The target was a DUF4325 domain-containing protein from Bacillaceae: MERVFVKDIINSKIAVSPEKGELLYRYLENAIHKRKKTTLSFLDVNDTTTAFLNKAIGNLYNHFSSDVLNQTLTIADMDNLDKYLLSKVITRAKLDIKTNENLTKNIDEVFENE

The starting design was a 65-residue minibinder: NKTVEEIKEEMMEDVIKLMKVFDAIMDGLLQRAYEIGDPEIRAILYDIEPSFATAAEKLLEKAAQ

The two are predicted to dock like this:
Amino acid sequence: MERVFVKDIINSKIAVSPEKGELLYRYLENAIHKRKKTTLSFLDVNDTTTAFLNKAIGNLYNHFSSDVLNQTLTIADMDNLDKYLLSKVITRAKLDIKTNENLTKNIDEVFENE
Amino acid sequence: NKTVEEIKEEMMEDVIKLMKVFDAIMDGLLQRAYEIGDPEIRAILYDIEPSFATAAEKLLEKAAQ
């Protein structure tokens, strides 16, 4: 288990923009591909937004299963407000995946005359 | 008379408040978009969110200089 810090990965205590979110996303993507168990710490991050969290963490759900992410990634040192913000981001990311799967399934049923 | 540094601090505080209000309203809009089930509405909202965050971060970085 390795502890890494958001502020060090993005070289800033301001975790607001999707551009900085992309920096964090690329680090995490590489670590998960290597199955490197990672504790990601938000210590000393002053500000964050859904735009940053969507790009950095929400986008992981487009490329990895929840099981893989739960086994490899742990989030630490968020205050309660930011935790709720992140939980909404993750819930929305999972909902987007489920909605797209349902649309594809329904189209296939129509063509198969079901 | 306010110094330039005091004005920058006030601007940073205002930008942070704006970001919090924006996130709260966007969360409500995205929830409504999911209830409607129109992927074009979701796409429009997903374009707005990152553009605002990019501009807000640029302002925060400029004010911190």

The site ran from a target loop at Ile14 to Ser17 and the adjoining helical Pro18 to Lys20, across Asp47 to Asn54, to a helix bearing Lys88, Arg92 and Asp96. Two binder helices lay against it. All structures and outcomes here were computed, and none rests on a measured affinity. Each step was compared with the reference, the best design up to that point.

When Glu57→Arg was applied, predicted binding weakened. On binder helix 2, the glutamate had hydrogen-bonded to the backbone of target Val16 and Ser17 and formed a salt bridge with Lys20. The variant could not be placed reliably, but a long, positive side chain probably suited neither role.

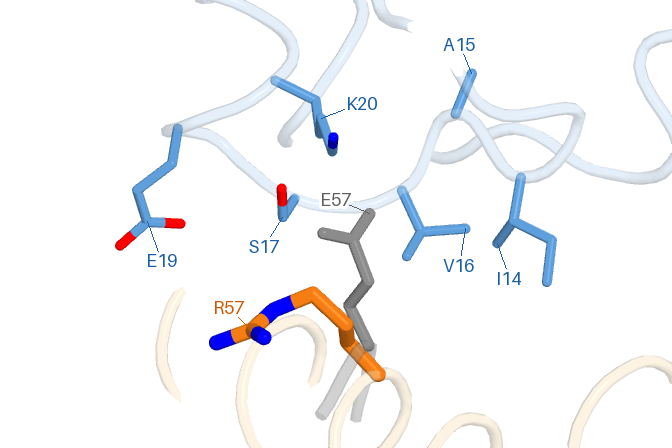
Glu57→Arg near target Val16, Ser17 and Lys20, with the old side chain gray, the new one orange and target residues blue. The close-ups each come from a single predicted structure, whose polar contacts are dashed; some don't hold up in repeat predictions, and the text doesn't count them.

With Asp27→Tyr and Pro50→Leu, the target was predicted to be held more weakly. Asp27, on helix 1, had paired with target Lys88 and Arg92, while Pro50, on helix 2, had rested against target Pro18. Losing the charge may have hurt, though the binding position was uncertain and neither change was tested alone.

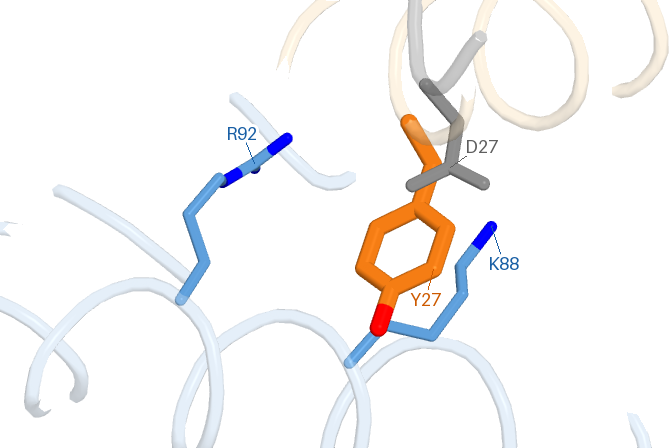
Asp27→Tyr with target Lys88 and Arg92.

Judged against the reference, Tyr34→Leu with Glu61→Lys diminished predicted binding. Tyr34 had lain against target Arg92 and Leu95 and hydrogen-bonded to Asp96, and Glu61 had paired with target Lys20. No dependable complex emerged, but either the missing hydroxyl or the reversed charge could have been costly.

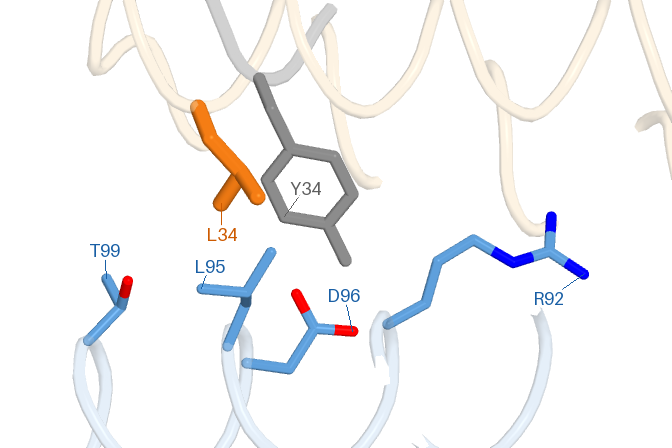
Tyr34→Leu with target Arg92, Leu95 and Asp96.

Glu57→Asp was examined next, and computed binding fell. Aspartate kept the charge but was one carbon shorter, so it may have reached the target loop less well in this design. Its position was too uncertain to confirm that.

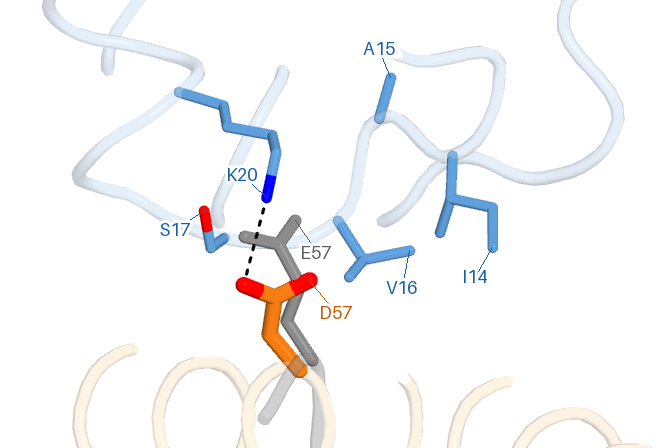
Glu57→Asp with target Val16, Ser17 and Lys20.

When Pro50→Asn was applied, predicted binding strengthened greatly, and the variant became the reference. Both residues touched target Pro18. Elsewhere, binder Asp27 gained a backbone hydrogen bond to target Arg92, while binder Asp23 and Tyr46 lost contacts. These shifts hardly explained the gain. Proline lacks the backbone NH that a helix uses for hydrogen bonding, so its removal may have steadied helix 2, although leucine here had not rescued the variant carrying Asp27→Tyr.

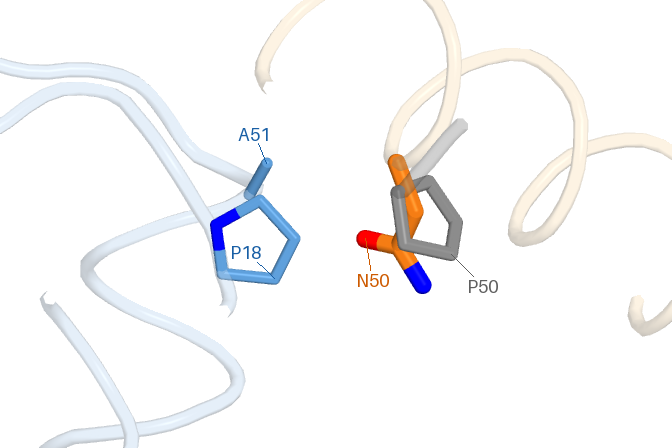
Pro50→Asn with target Pro18 and Ala51.

With Leu30→Met and Tyr46→Leu, the target was expected to be held about as tightly, and the reference stayed. Methionine leaned on target Arg92 as leucine had, and position 46 went from grazing the target to making no lasting contact. Arg92 traded its salt bridge with binder Asp27 for one with Glu49, among shifts that may have balanced out.

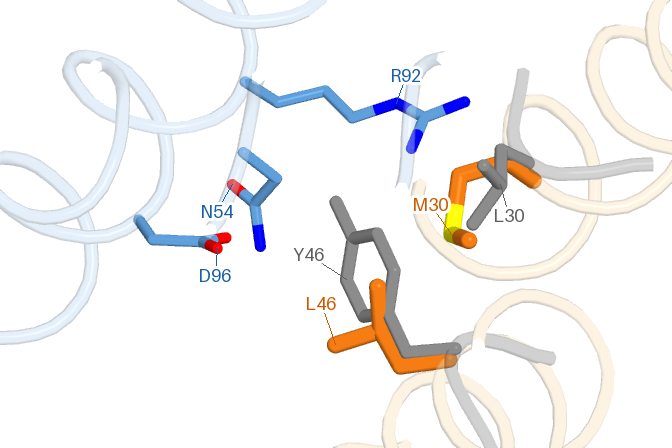
Leu30→Met and Tyr46→Leu with target Asn54, Arg92 and Asp96.

Compared with the reference, Asp23→Asn with Leu60→Phe sharply reduced predicted binding. Position 23, previously at the fringe of contact, settled against target Leu85, and phenylalanine met target Ile14 as leucine had. The contacts did not explain the drop, though the bulkier ring may have fitted poorly.

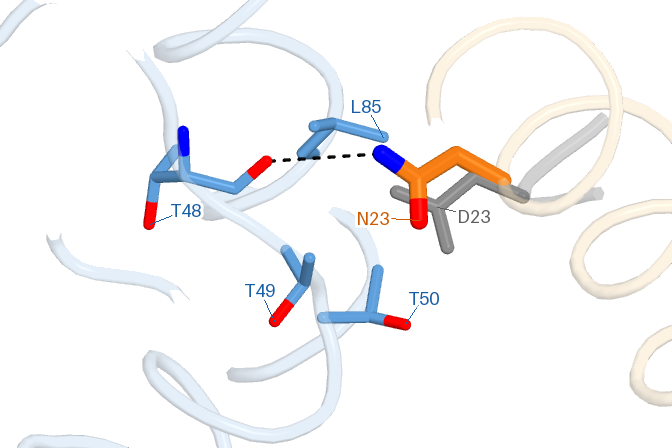
Asp23→Asn with target Thr49, Thr50 and Leu85.

The next step examined Asn50→Asp with Glu57→Asp. Modelled binding was essentially unaffected, and neither was kept. Asp50 stayed on target Pro18 and added a salt bridge to target Lys55. Asp57 kept the loop backbone bonds and the Lys20 pairing but lost touch with Ile14, which binder Glu61 now reached. Gains and losses may have cancelled.

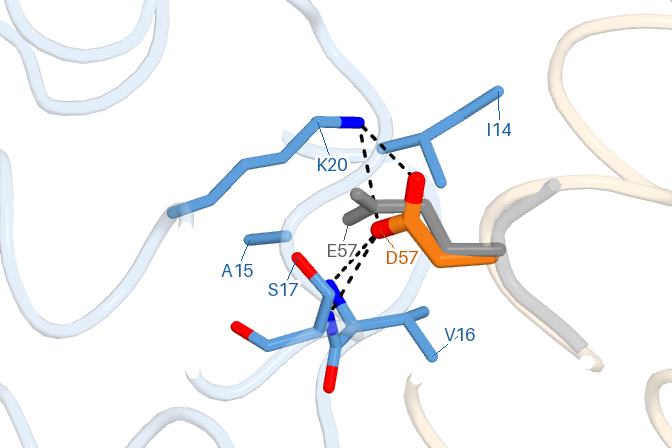
Glu57→Asp with target Ile14, Val16, Ser17 and Lys20.

When Thr54→Met was made on helix 2, predicted binding weakened. Threonine had hydrogen-bonded to target Glu19, whereas methionine only lay against Pro18 and Glu19. Extra nonpolar contact apparently did not repay the loss of a hydroxyl beside an acidic residue.

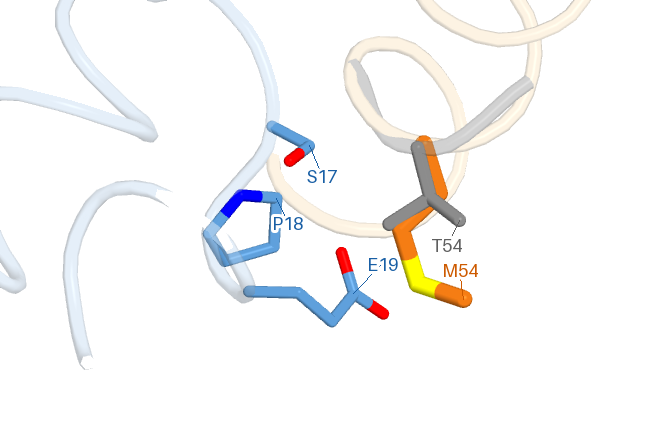
Thr54→Met with target Pro18 and Glu19.

With Gln31→Glu and Glu57→Thr, the computed hold on the target was far weaker, and no reliable placement was found. Gln31 had only brushed target Arg92, whereas Glu57 had gripped the loop. A short, branched threonine seemed the likelier cause, though the step did not separate the changes.

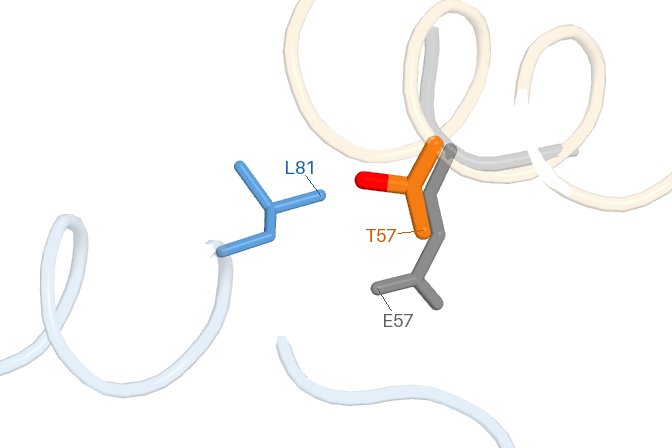
Glu57→Thr with target Leu81, the old binder overlaid on the new pose.

Against the reference, Asp27→Gly with Glu57→Lys greatly diminished predicted binding. The original acids had paired with target Arg92 and Lys20, respectively. The new contacts were uncertain, but the changes probably loosened both ends of the interface, and glycine also tends to destabilize helices.

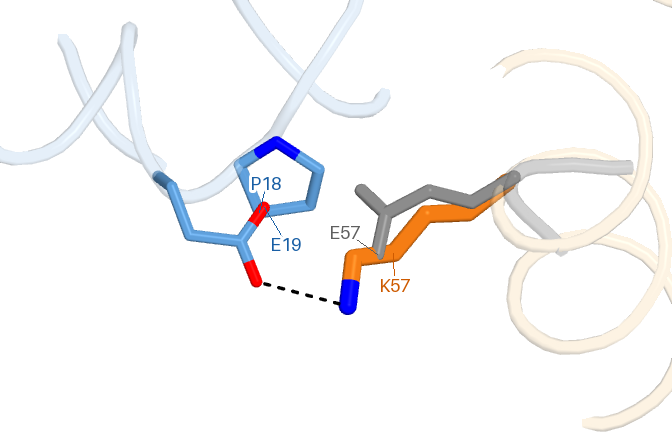
Glu57→Lys with target Pro18 and Glu19, the old binder overlaid on the new pose.

Tyr46→Gly and Glu61→Phe were examined together, and expected binding fell steeply, leaving no trustworthy arrangement. Tyr46 had made only marginal contact, but glycine may have weakened helix 2. Phenylalanine, meanwhile, could not replace the salt bridge from Glu61 to target Lys20.

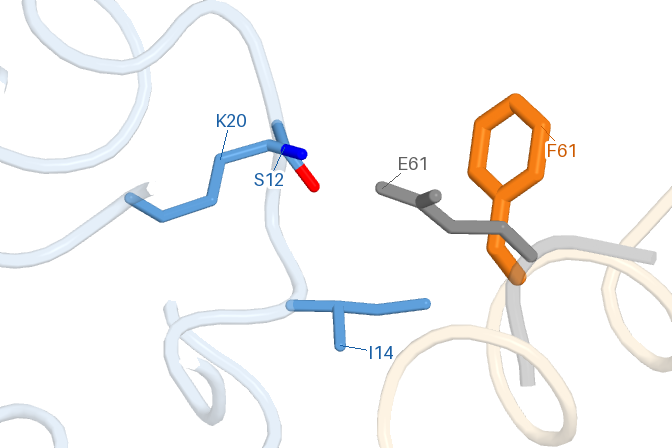
Glu61→Phe with target Ser12, Ile14 and Lys20.

When Glu57→Gln was applied, predicted binding persisted almost unchanged, and the reference stood. Glutamine gave up the salt bridge with target Lys20 but hydrogen-bonded to the backbone of Ile14, Val16 and Ser17. This suggested that bonding to the loop mattered more here than carrying a negative charge.

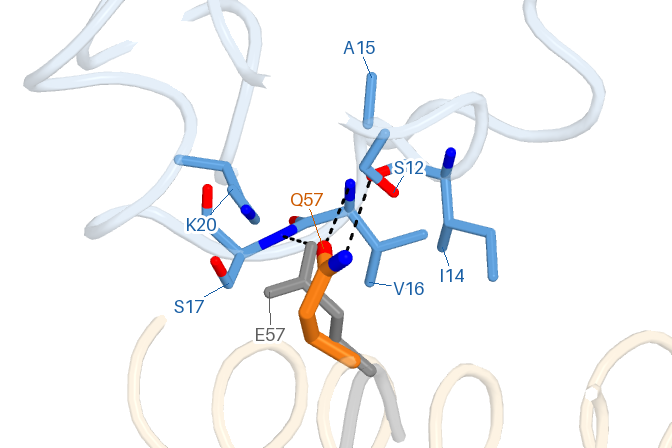
Glu57→Gln with target Ile14, Val16, Ser17 and Lys20.

With Asp23→Asn and Glu57→Asp, the modelled hold was about equally tight, and neither change was carried forward. Asn23 remained marginal, while Asp57 again kept the loop backbone bonds and the pairing with target Lys20. The shorter acid thus seemed tolerable once Pro50 had been replaced. The result also cast suspicion on Leu60→Phe in the earlier step that included Asn23.

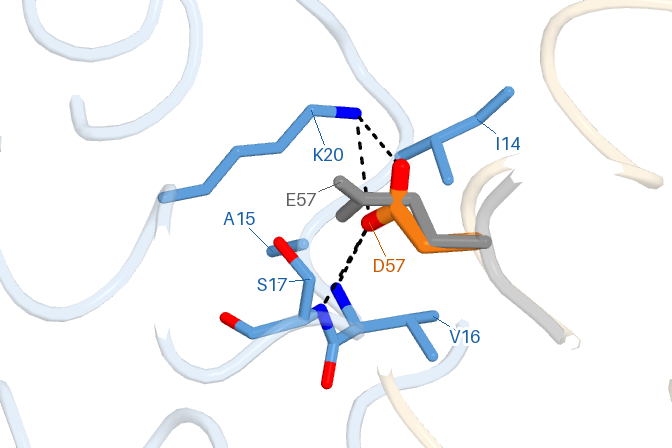
Glu57→Asp with target Val16, Ser17 and Lys20.

Judged against the reference, Ala24→Ile with Gln31→Asp improved predicted binding, and both helix 1 changes were kept. Where glutamine had skimmed target Arg92, Asp31 formed salt bridges with Lys88 and Arg92, a plausible match for this basic patch. Binder Asp23 also gained a bond to the backbone of target Thr50. Position 24 made no stable target contact before or after, but an indirect contribution could not be excluded.

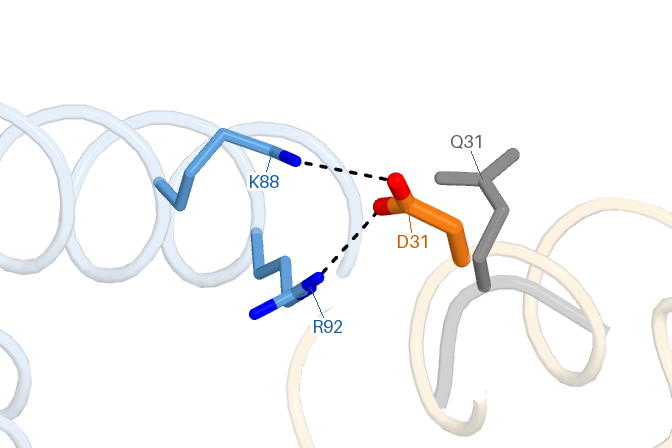
Gln31→Asp with target Lys88 and Arg92.

Asp23→Glu and Glu49→Gln were examined next. Computed binding hardly moved, so the reference was retained. Glu23 kept the backbone bond to target Thr50 and added one to its side chain, but left Leu85. Gln49 kept its hydrogen bond to target Asn54 while losing contact with Ala51. These related polar groups apparently did much the same job.

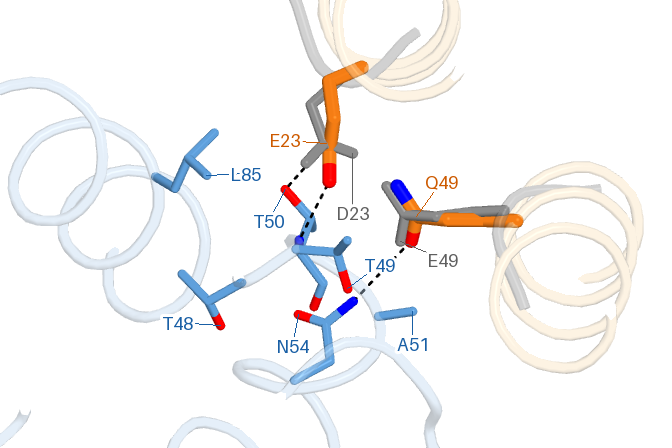
Asp23→Glu and Glu49→Gln with target Thr50, Ala51, Asn54 and Leu85.

When Ile16→Arg and Arg42→Lys were applied, predicted binding strengthened, and both entered the reference. On helix 1, isoleucine had offered target Asp47 only a nonpolar surface, whereas arginine kept the contact and added a salt bridge. On helix 2, Lys42 preserved the pairing with target Asp96. The new charge pair was a plausible explanation, though neither change was isolated.

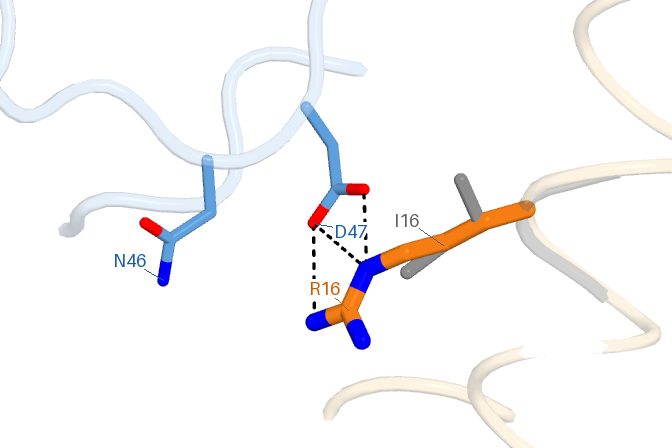
Ile16→Arg with target Asn46 and Asp47.

With Asp23→Asn and Glu57→Ala, the target was predicted to be held more weakly. Position 23 moved its backbone bond from target Thr50 to Thr48. Alanine still touched target Val16 and Ser17 but made none of glutamate's polar contacts, and binder Thr54 and Glu61 lost their bonds to Glu19 and Lys20. That end of the interface appeared to loosen, although Asn23 may have contributed.

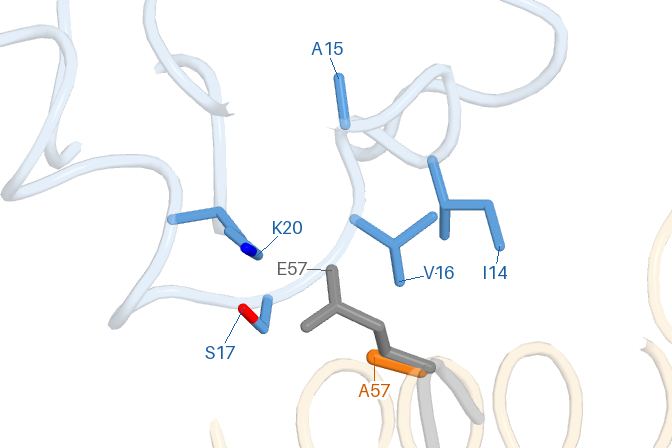
Glu57→Ala with target Val16, Ser17 and Lys20.

The best design carried Ile16→Arg, Ala24→Ile, Gln31→Asp, Arg42→Lys and Pro50→Asn, and was predicted to bind far better than the start, with a confidently modelled interface: NKTVEEIKEEMMEDVRKLMKVFDIIMDGLLDRAYEIGDPEIKAILYDIENSFATAAEKLLEKAAQ

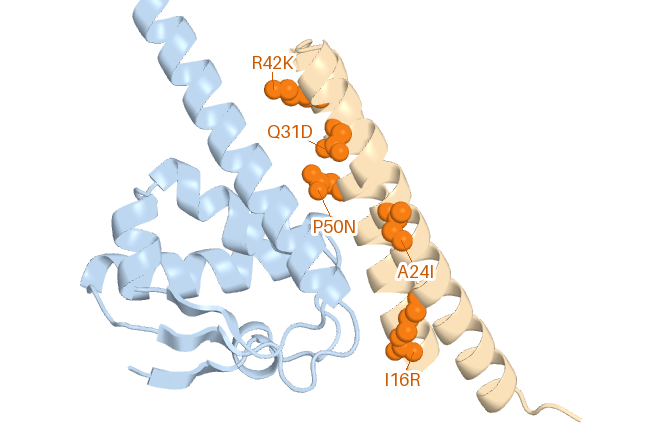
The final complex, with the target pale blue, the binder pale orange and side chains that differ from the start as orange spheres.

On binder helix 1, the predictions favored complementary charges: acids at 27 and 31 facing target Lys88 and Arg92, and arginine at 16 facing Asp47. The best design also met target Asp96 with Tyr34 and a basic residue at 42. Along helix 2, the predictions favored asparagine over proline at 50, a hydrogen-bonding threonine at 54 for target Glu19, and a side chain at 57 able to bond to the backbone of target Val16 and Ser17. Glutamate or glutamine served there, as did aspartate in designs without Pro50. Variants with a positive residue, alanine or threonine at 57 were disfavored. So were those with phenylalanine at 60, no acid at 61, or glycine at 27 or 46, though that evidence came from paired changes.